User: What surface does my 75-residue minibinder cover on this Leuconostoc phosphoglycerate kinase sequence?

Target: MGLDMYLQTENKQTGKEVIIHSWRKANQIRDWFVRRFNLDPDDQLKIAITRDDLDALTSDIEKVLASHALALELLPTASGFFFGSTDYDGCYFEELRDTRNFLKKEFAYNSDIEHLYYTEWW

Starting binder: SSEAELRQMQAYWLEDLAQFQVGLGVFMADMRRYLADPGSFSPEQRRKLMKTRENLIRQSKKLQIVRAEIIRRAQ

Folding the sequences together gives this model.
């Protein structure tokens, strides 16, 4: 299954985890987290994040969707075994549109989300 | 359909297996060079070699888990 990526919540009292969004081989989204949190890109990531982090991601996505020339600067692709294509093509931008739609529609209206994590399996 | 979903899982798994085989080949070549001349590798190159080994082991386990799930769903 290559690079599988998840946005998930965790109930700290019960330990229950709920996946609220997933990506496959969205290496530009993964690299955004690597850069924001100054992480080792070769590690298996599990990151506690906040709404402010996702608002920042949304802002960068919207800038790139408004001007595709900003892709290399704001949301560069990242290579790796299992990380998928590094082309700035229709699939790259469709992934950004799908991510923005989730963040602005479902996530923005769900004020009850706590203990938010980015996780992956590769 | 669930049949279409299974075919997609199989297609993705085959792609990932092919990429794993390439990564394993590159690692084995690097390991041969290291064993033949360890002094030619910097500390950072050695760290990267060992990290690559760890990642390939994990990826092999993931490939096994996913293959087992494909087989289970096909029953």
């Amino acid at each position: 299954m290559g690079l599988d990526m998840y946005l998930q919540t965790e109930n700290k009292q019960t330990g229950k985890e709920v996946i609220i969004h997933s990506w496959r081989k969205a290496n530009q989204i993964r690299d955004w987290f690597v850069r924001r949190f100054n992480l080792d890109p070769d590690d298996q990531l599990k990151i506690a994040i906040t709404r402010d982090d996702l608002d920042a991601l949304t802002s960068d996505i919207e800038k790139v969707l408004a001007s595709h020339a900003l892709a290399l600067e704001l949301l560069p692709t990242a290579s790796g075994f299992f990380f998928g294509s590094t082309d700035y093509d229709g699939c790259y931008f469709e992934e950004l549109r799908d991510t923005r739609n989730f963040l602005k529609k479902e996530f923005a209206y769900n004020s009850d989300i706590e203990h938010l994590y980015y996780t992956e399996w590769w | 359909s669930s049949e279409a979903e299974l075919r997609q899982m199989q297609a993705y798994w085959l792609e990932d297996l092919a990429q794993f085989q390439v990564g394993l080949g590159v690692f084995m070549a690097d390991m041969r060079r290291y064993l033949a001349d360890p002094g030619s590798f910097s500390p950072e190159q050695r760290r990267k070699l060992m990290k690559t080994r760890e990642n390939l082991i994990r990826q092999s386990k993931k490939l096994q888990i996913v293959r087992a799930e494909i087989i289970r769903r096909a029953q």

Reply: It covers a patch of nonpolar and aromatic target residues, Met1, Phe81, Phe82, Trp121 and Trp122, with charged groups alongside. The binder's first helix meets the target's basic Arg24 and Lys25, while its second meets the acidic Asp4, Asp40, Asp42 and Asp43. All structures and binding outcomes here are computed rather than measured.

User: As a first step, what is the expected effect of D16E/F20W/K51Q on binding?

Reply: It is expected to diminish binding greatly, so the starting design stays. Binder Asp16 hydrogen-bonds to the backbone of target Met1 and Gly2 and forms salt bridges with Arg24 and Lys25. Binder Phe20 rests against target Phe82, and Lys51 pairs with target Asp43. The edited binder cannot be placed reliably, and no single edit can be blamed.

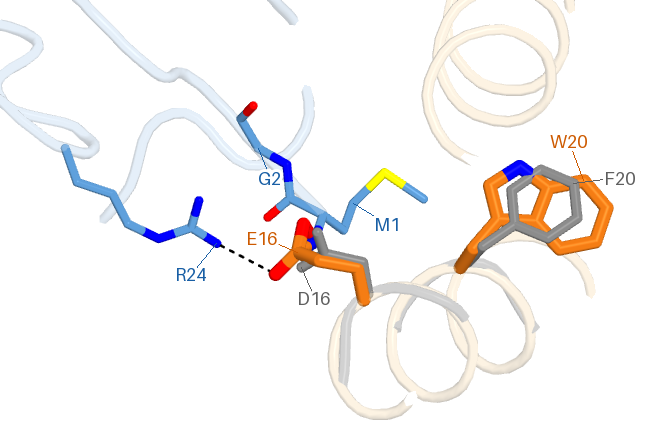
D16E/F20W near target Met1, Gly2 and Arg24, with the old binder overlaid on the new pose, old side chains gray, new ones orange and target residues blue. Dashes in these pictures mark polar contacts in a single prediction; the discussion ignores those that don't recur across predictions.

User: Does the binder bind better with Q19D/T52R?

Reply: Yes, it is predicted to bind better, and this becomes the best design so far. On the first helix, Asp19 keeps the glutamine's contact with target Phe82 and adds a salt bridge to Lys25. Position 52 has no lasting contact either way. Binder Glu15 and Val26 also engage target Arg24 and Phe81, respectively, while binder Lys48 loses target Asp42. Better charge matching may explain the gain, though neither edit is tested alone.

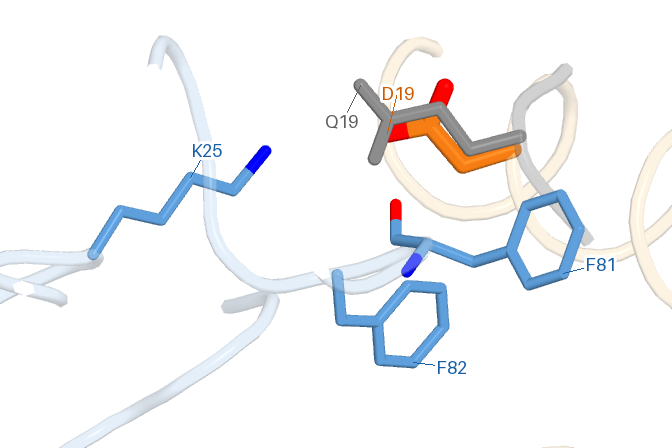
Q19D with target Lys25, Phe81 and Phe82.

User: What is the effect of E15D/D16S/V66L?

Reply: Negative, and strongly so in the prediction. Binder Glu15 and Asp16 both pair with target Arg24 and Lys25, and Val66 touches target Met1. Shortening one acid and removing the other plausibly disrupts that pairing, but the new arrangement is too uncertain to tell.

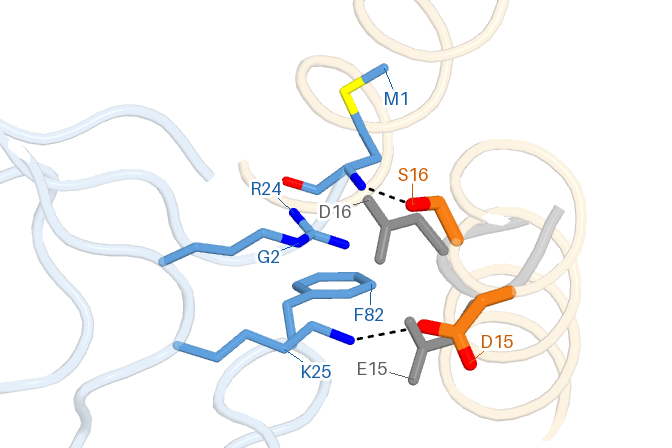
E15D/D16S with target Met1, Gly2, Arg24, Lys25 and Phe82.

User: What should I expect from D16L/D19Y/K51R?

Reply: Much weaker predicted binding. The edits remove two acids facing the target's basic pair and alter the binder's partner for target Asp43. The lost charge is a likely cause, although there is no trustworthy model of the new contacts.

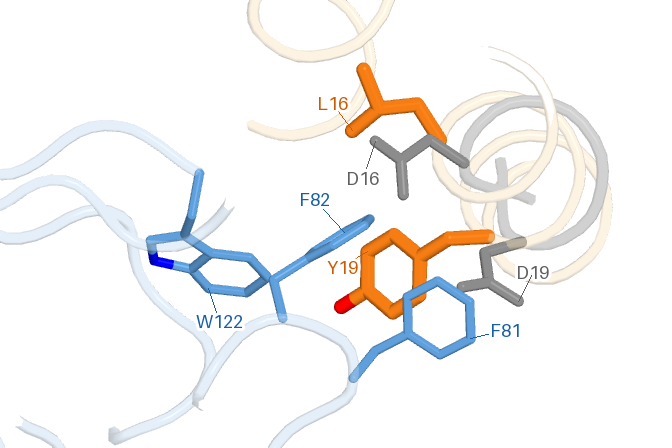
D16L/D19Y near target Phe81, Phe82 and Trp122, with the old binder overlaid on the new pose.

User: Is binding better with D19H/V22A/R52T?

Reply: No, it is predicted to be worse, so Q19D/T52R stays. Binder His19 touches target Phe81 and Phe82 and hydrogen-bonds to the Phe81 backbone, but gives up the Lys25 salt bridge. Binder Ala22 only grazes target Phe81, where valine sits against it, and position 52 still has no steady partner. The contacts gained earlier by binder Glu15 and Val26 also go. Lost charge and thinner packing may both contribute.

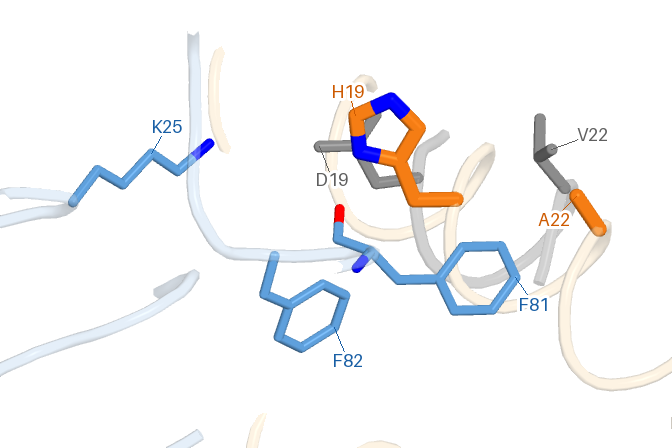
D19H/V22A with target Lys25, Phe81 and Phe82.

User: Briefly, what does D16S/V66N do?

Reply: Its computed effect is strongly negative. Serine lacks the charge that binder Asp16 offers target Arg24 and Lys25, and asparagine puts a polar group where binder Val66 meets target Met1. Either could matter, as no dependable placement emerges.

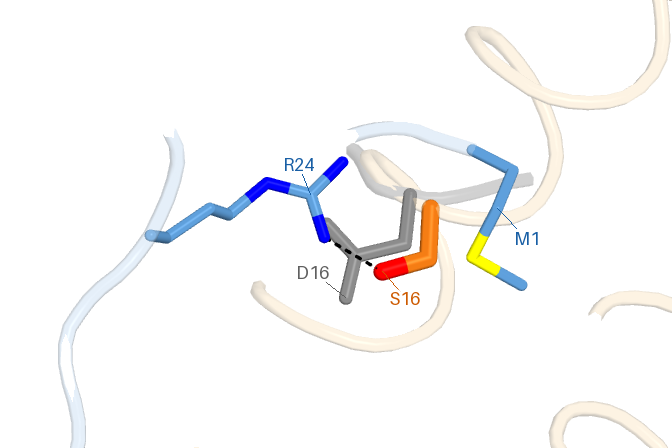
D16S near target Met1 and Arg24, with the old binder overlaid on the new pose.

User: What is the expected effect of D16N alone?

Reply: It is expected to diminish binding sharply. Binder Asn16 still hydrogen-bonds to target Met1, Gly2 and Arg24, but both salt bridges vanish. Binder Phe20 and Val22 also leave the target's phenylalanines, while Tyr12 gains target Asp4. Since asparagine is about the size of aspartate, the negative charge appears important here.

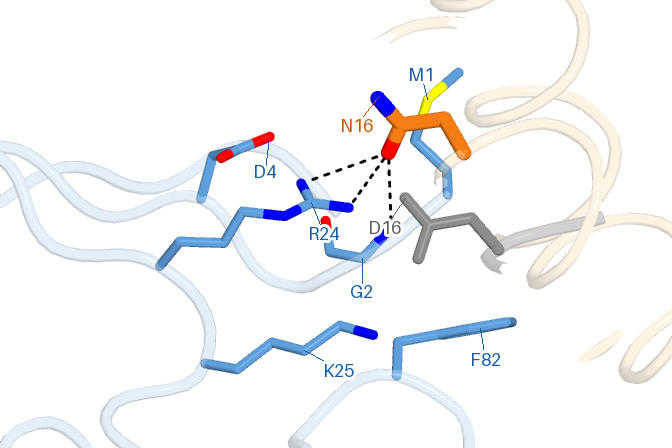
D16N with target Met1, Gly2, Asp4, Arg24, Lys25 and Phe82.

User: Does G23A make it bind better?

Reply: Yes, predicted binding improves, and G23A joins the best design so far. Binder Gly23 scarcely reaches target Phe81, whereas alanine nestles against both Phe81 and Phe82. Its methyl group probably fills a small gap, and alanine also favors a helix. The gain comes despite binder Asp19 losing target Phe82 and binder Lys62 losing its hydrogen bond to target Met1.

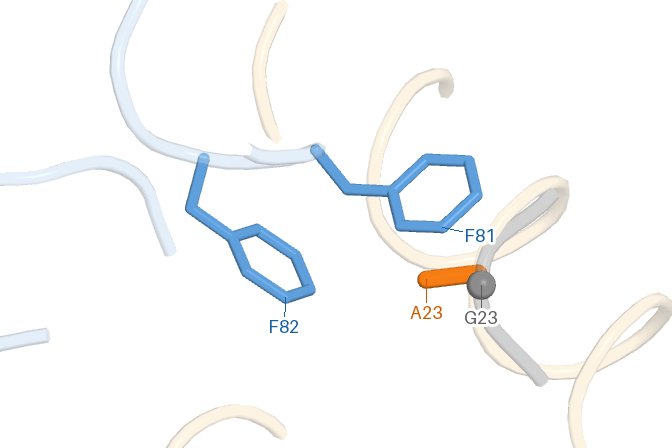
G23A with target Phe81 and Phe82.

User: How does Y12N/L17K/Q59M affect binding?

Reply: Positively, by the prediction, and all three edits carry forward. On the second helix, Met59 keeps the glutamine's contacts with target Phe82 and Trp122 and adds Gly2. Binder position 12 still touches target Arg24, position 17 has no steady partner, and the two contacts lost in the previous step return. Flexible, nonpolar methionine plausibly suits its aromatic neighbors, but its contribution is not isolated.

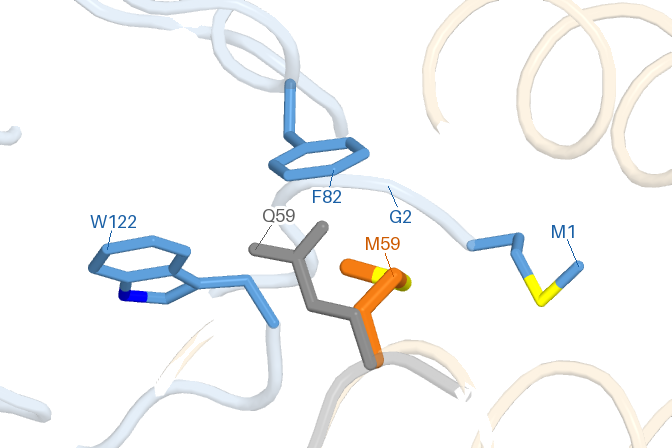
Q59M with target Met1, Gly2, Phe82 and Trp122.

User: What is W13F expected to do?

Reply: It is expected to have essentially no effect, and is not kept. Binder Trp13 has no stable target contact, and phenylalanine merely brushes target Met1, which binder Asn12 now also touches. The position seems peripheral.

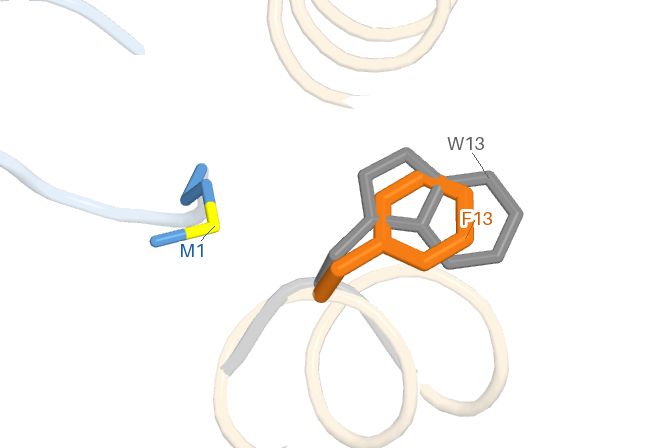
W13F with target Met1.

User: Does D16N/A23F/R47K improve binding?

Reply: No, modelled binding is far worse. The edits neutralize binder Asp16, put a bulky ring where Ala23 meets the target's phenylalanines, and shorten the partner of target Asp40. The resulting complex is too uncertain to read. D16N alone is already damaging in an earlier step, so this says little about the other two.

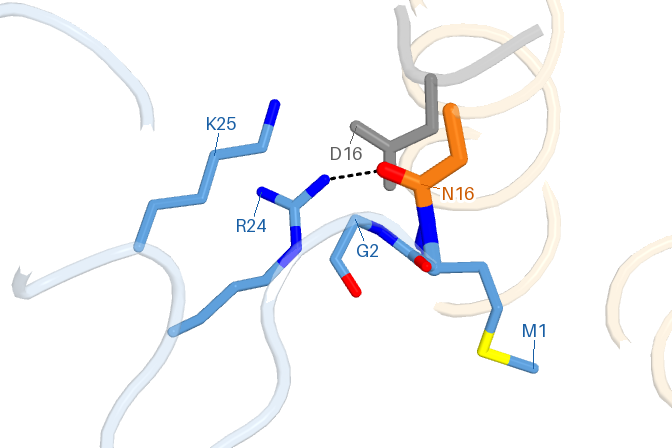
D16N with target Met1, Gly2, Arg24 and Lys25.

User: What is the effect of N55Y, in short?

Reply: Negative, by a large predicted margin. Binder Asn55, on the second helix, hydrogen-bonds to the backbone of target Asp42 and touches Trp122. Tyrosine keeps Trp122 and reaches Phe81, but loses that bond. Binder Glu15, Asp16 and Phe20 also lose contacts with target Lys25, Gly2 and Phe82, respectively, suggesting that the larger ring unsettles the first helix's fit.

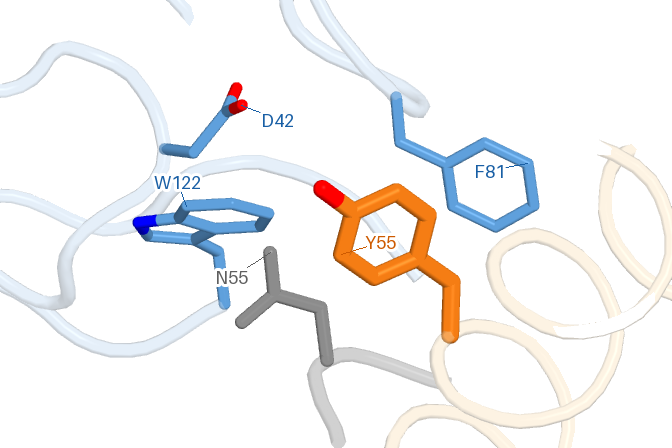
N55Y with target Asp42, Phe81 and Trp122.

User: What effect is expected from D16Q/K48Y/R58Y?

Reply: Binding is expected to fall steeply. Besides the charge of Asp16, the binder gives up Arg58, which hydrogen-bonds to target Gln44 and the Trp122 backbone. Binder Lys48 hardly reaches target Asp42 beforehand. Without a reliable new structure, the effects cannot be separated.

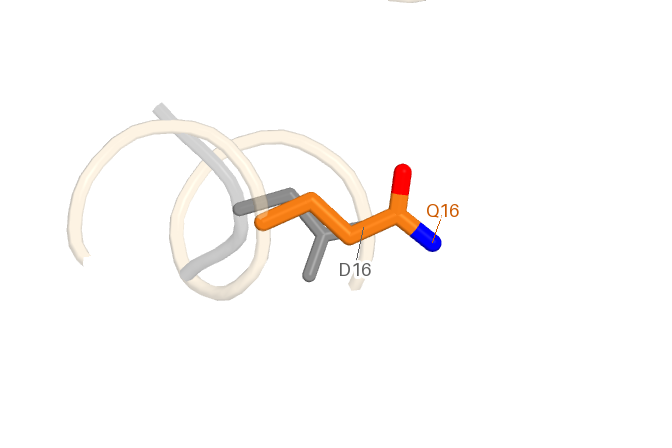
D16Q, with the old binder overlaid on the new pose.

User: Does it bind better with D16Y?

Reply: No, it is predicted to bind much worse. Binder Tyr16 lies against target Met1, Gly2 and Phe82, but makes neither the aspartate's salt bridges nor its hydrogen bond to Gly2. Binder Asp19 also loses target Lys25. Aromatic packing apparently cannot replace these polar interactions.

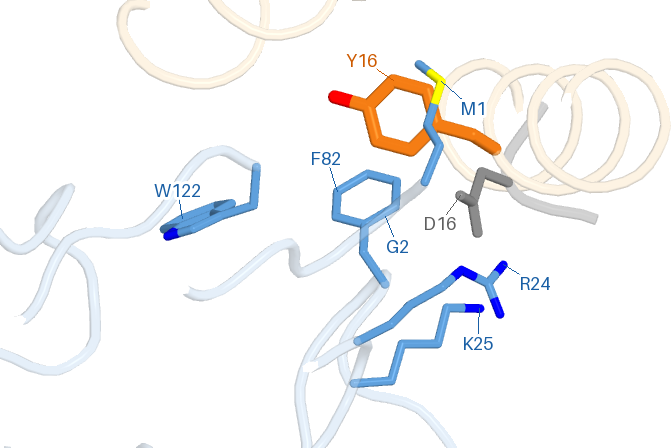
D16Y with target Met1, Gly2, Arg24, Lys25, Phe82 and Trp122.

User: And D16E by itself?

Reply: Negative, with a large computed loss. Binder Glu16 keeps the hydrogen bond to target Gly2 and the salt bridge to Lys25, but loses Arg24. Binder Ala23 and Leu56 also come away from target Phe82. Charge alone seems insufficient, and the extra methylene probably spoils the geometry.

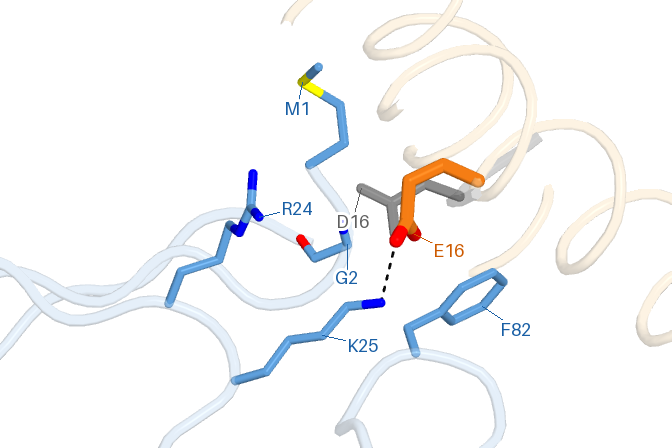
D16E with target Met1, Gly2, Arg24, Lys25 and Phe82.

User: What is the expected effect of I65Y?

Reply: No appreciable change in binding is expected, so binder Ile65 stays. Both side chains lean on target Trp121 from the second helix, and the ring finds no additional partner.

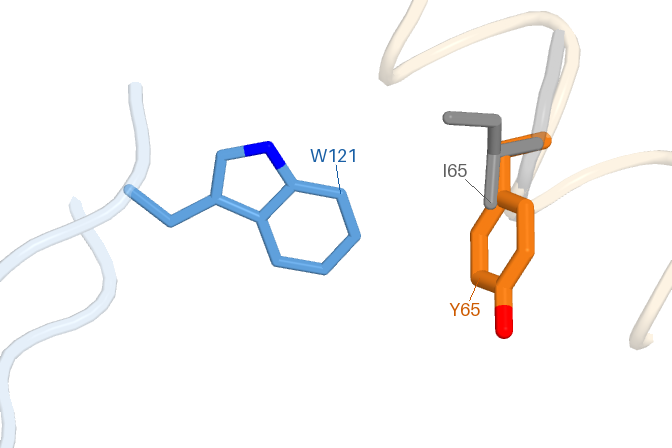
I65Y with target Trp121.

User: Which design comes out best, and what does this target want?

Reply: The best carries Y12N/L17K/Q19D/G23A/T52R/Q59M. It has a confidently modelled interface and is predicted to bind far better than the starting design.

Its sequence: SSEAELRQMQANWLEDKADFQVALGVFMADMRRYLADPGSFSPEQRRKLMKRRENLIRMSKKLQIVRAEIIRRAQ

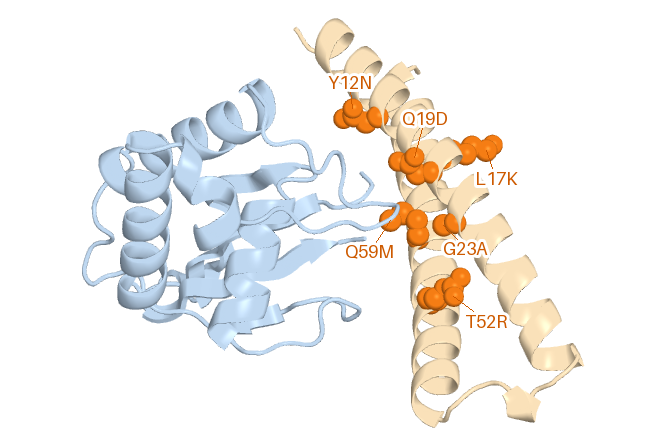
The whole final complex, with the target pale blue, the binder pale orange and side chains that differ from the start as orange spheres.

Above all, the predictions favor aspartate at binder position 16, where both charge and length appear to suit target Gly2, Arg24 and Lys25. Asparagine, glutamate and tyrosine each fare far worse on their own. Acids at binder positions 15 and 19 complete that cluster.

Against target Phe81 and Phe82, the favored binder presents nonpolar side chains: Phe20, Val22, Ala23, Val26, Leu56 and Met59, with only the alanine's benefit shown in isolation. Along its second helix, Arg47, Lys51 and Lys62 pair with target acids, while Asn55, Arg58 and Lys62 hydrogen-bond to the target backbone.

The predictions argue against replacing binder Asp16 or trading the compact, hydrogen-bonding Asn55 for tyrosine, and they show no benefit from the aromatic edits at positions 13 and 65.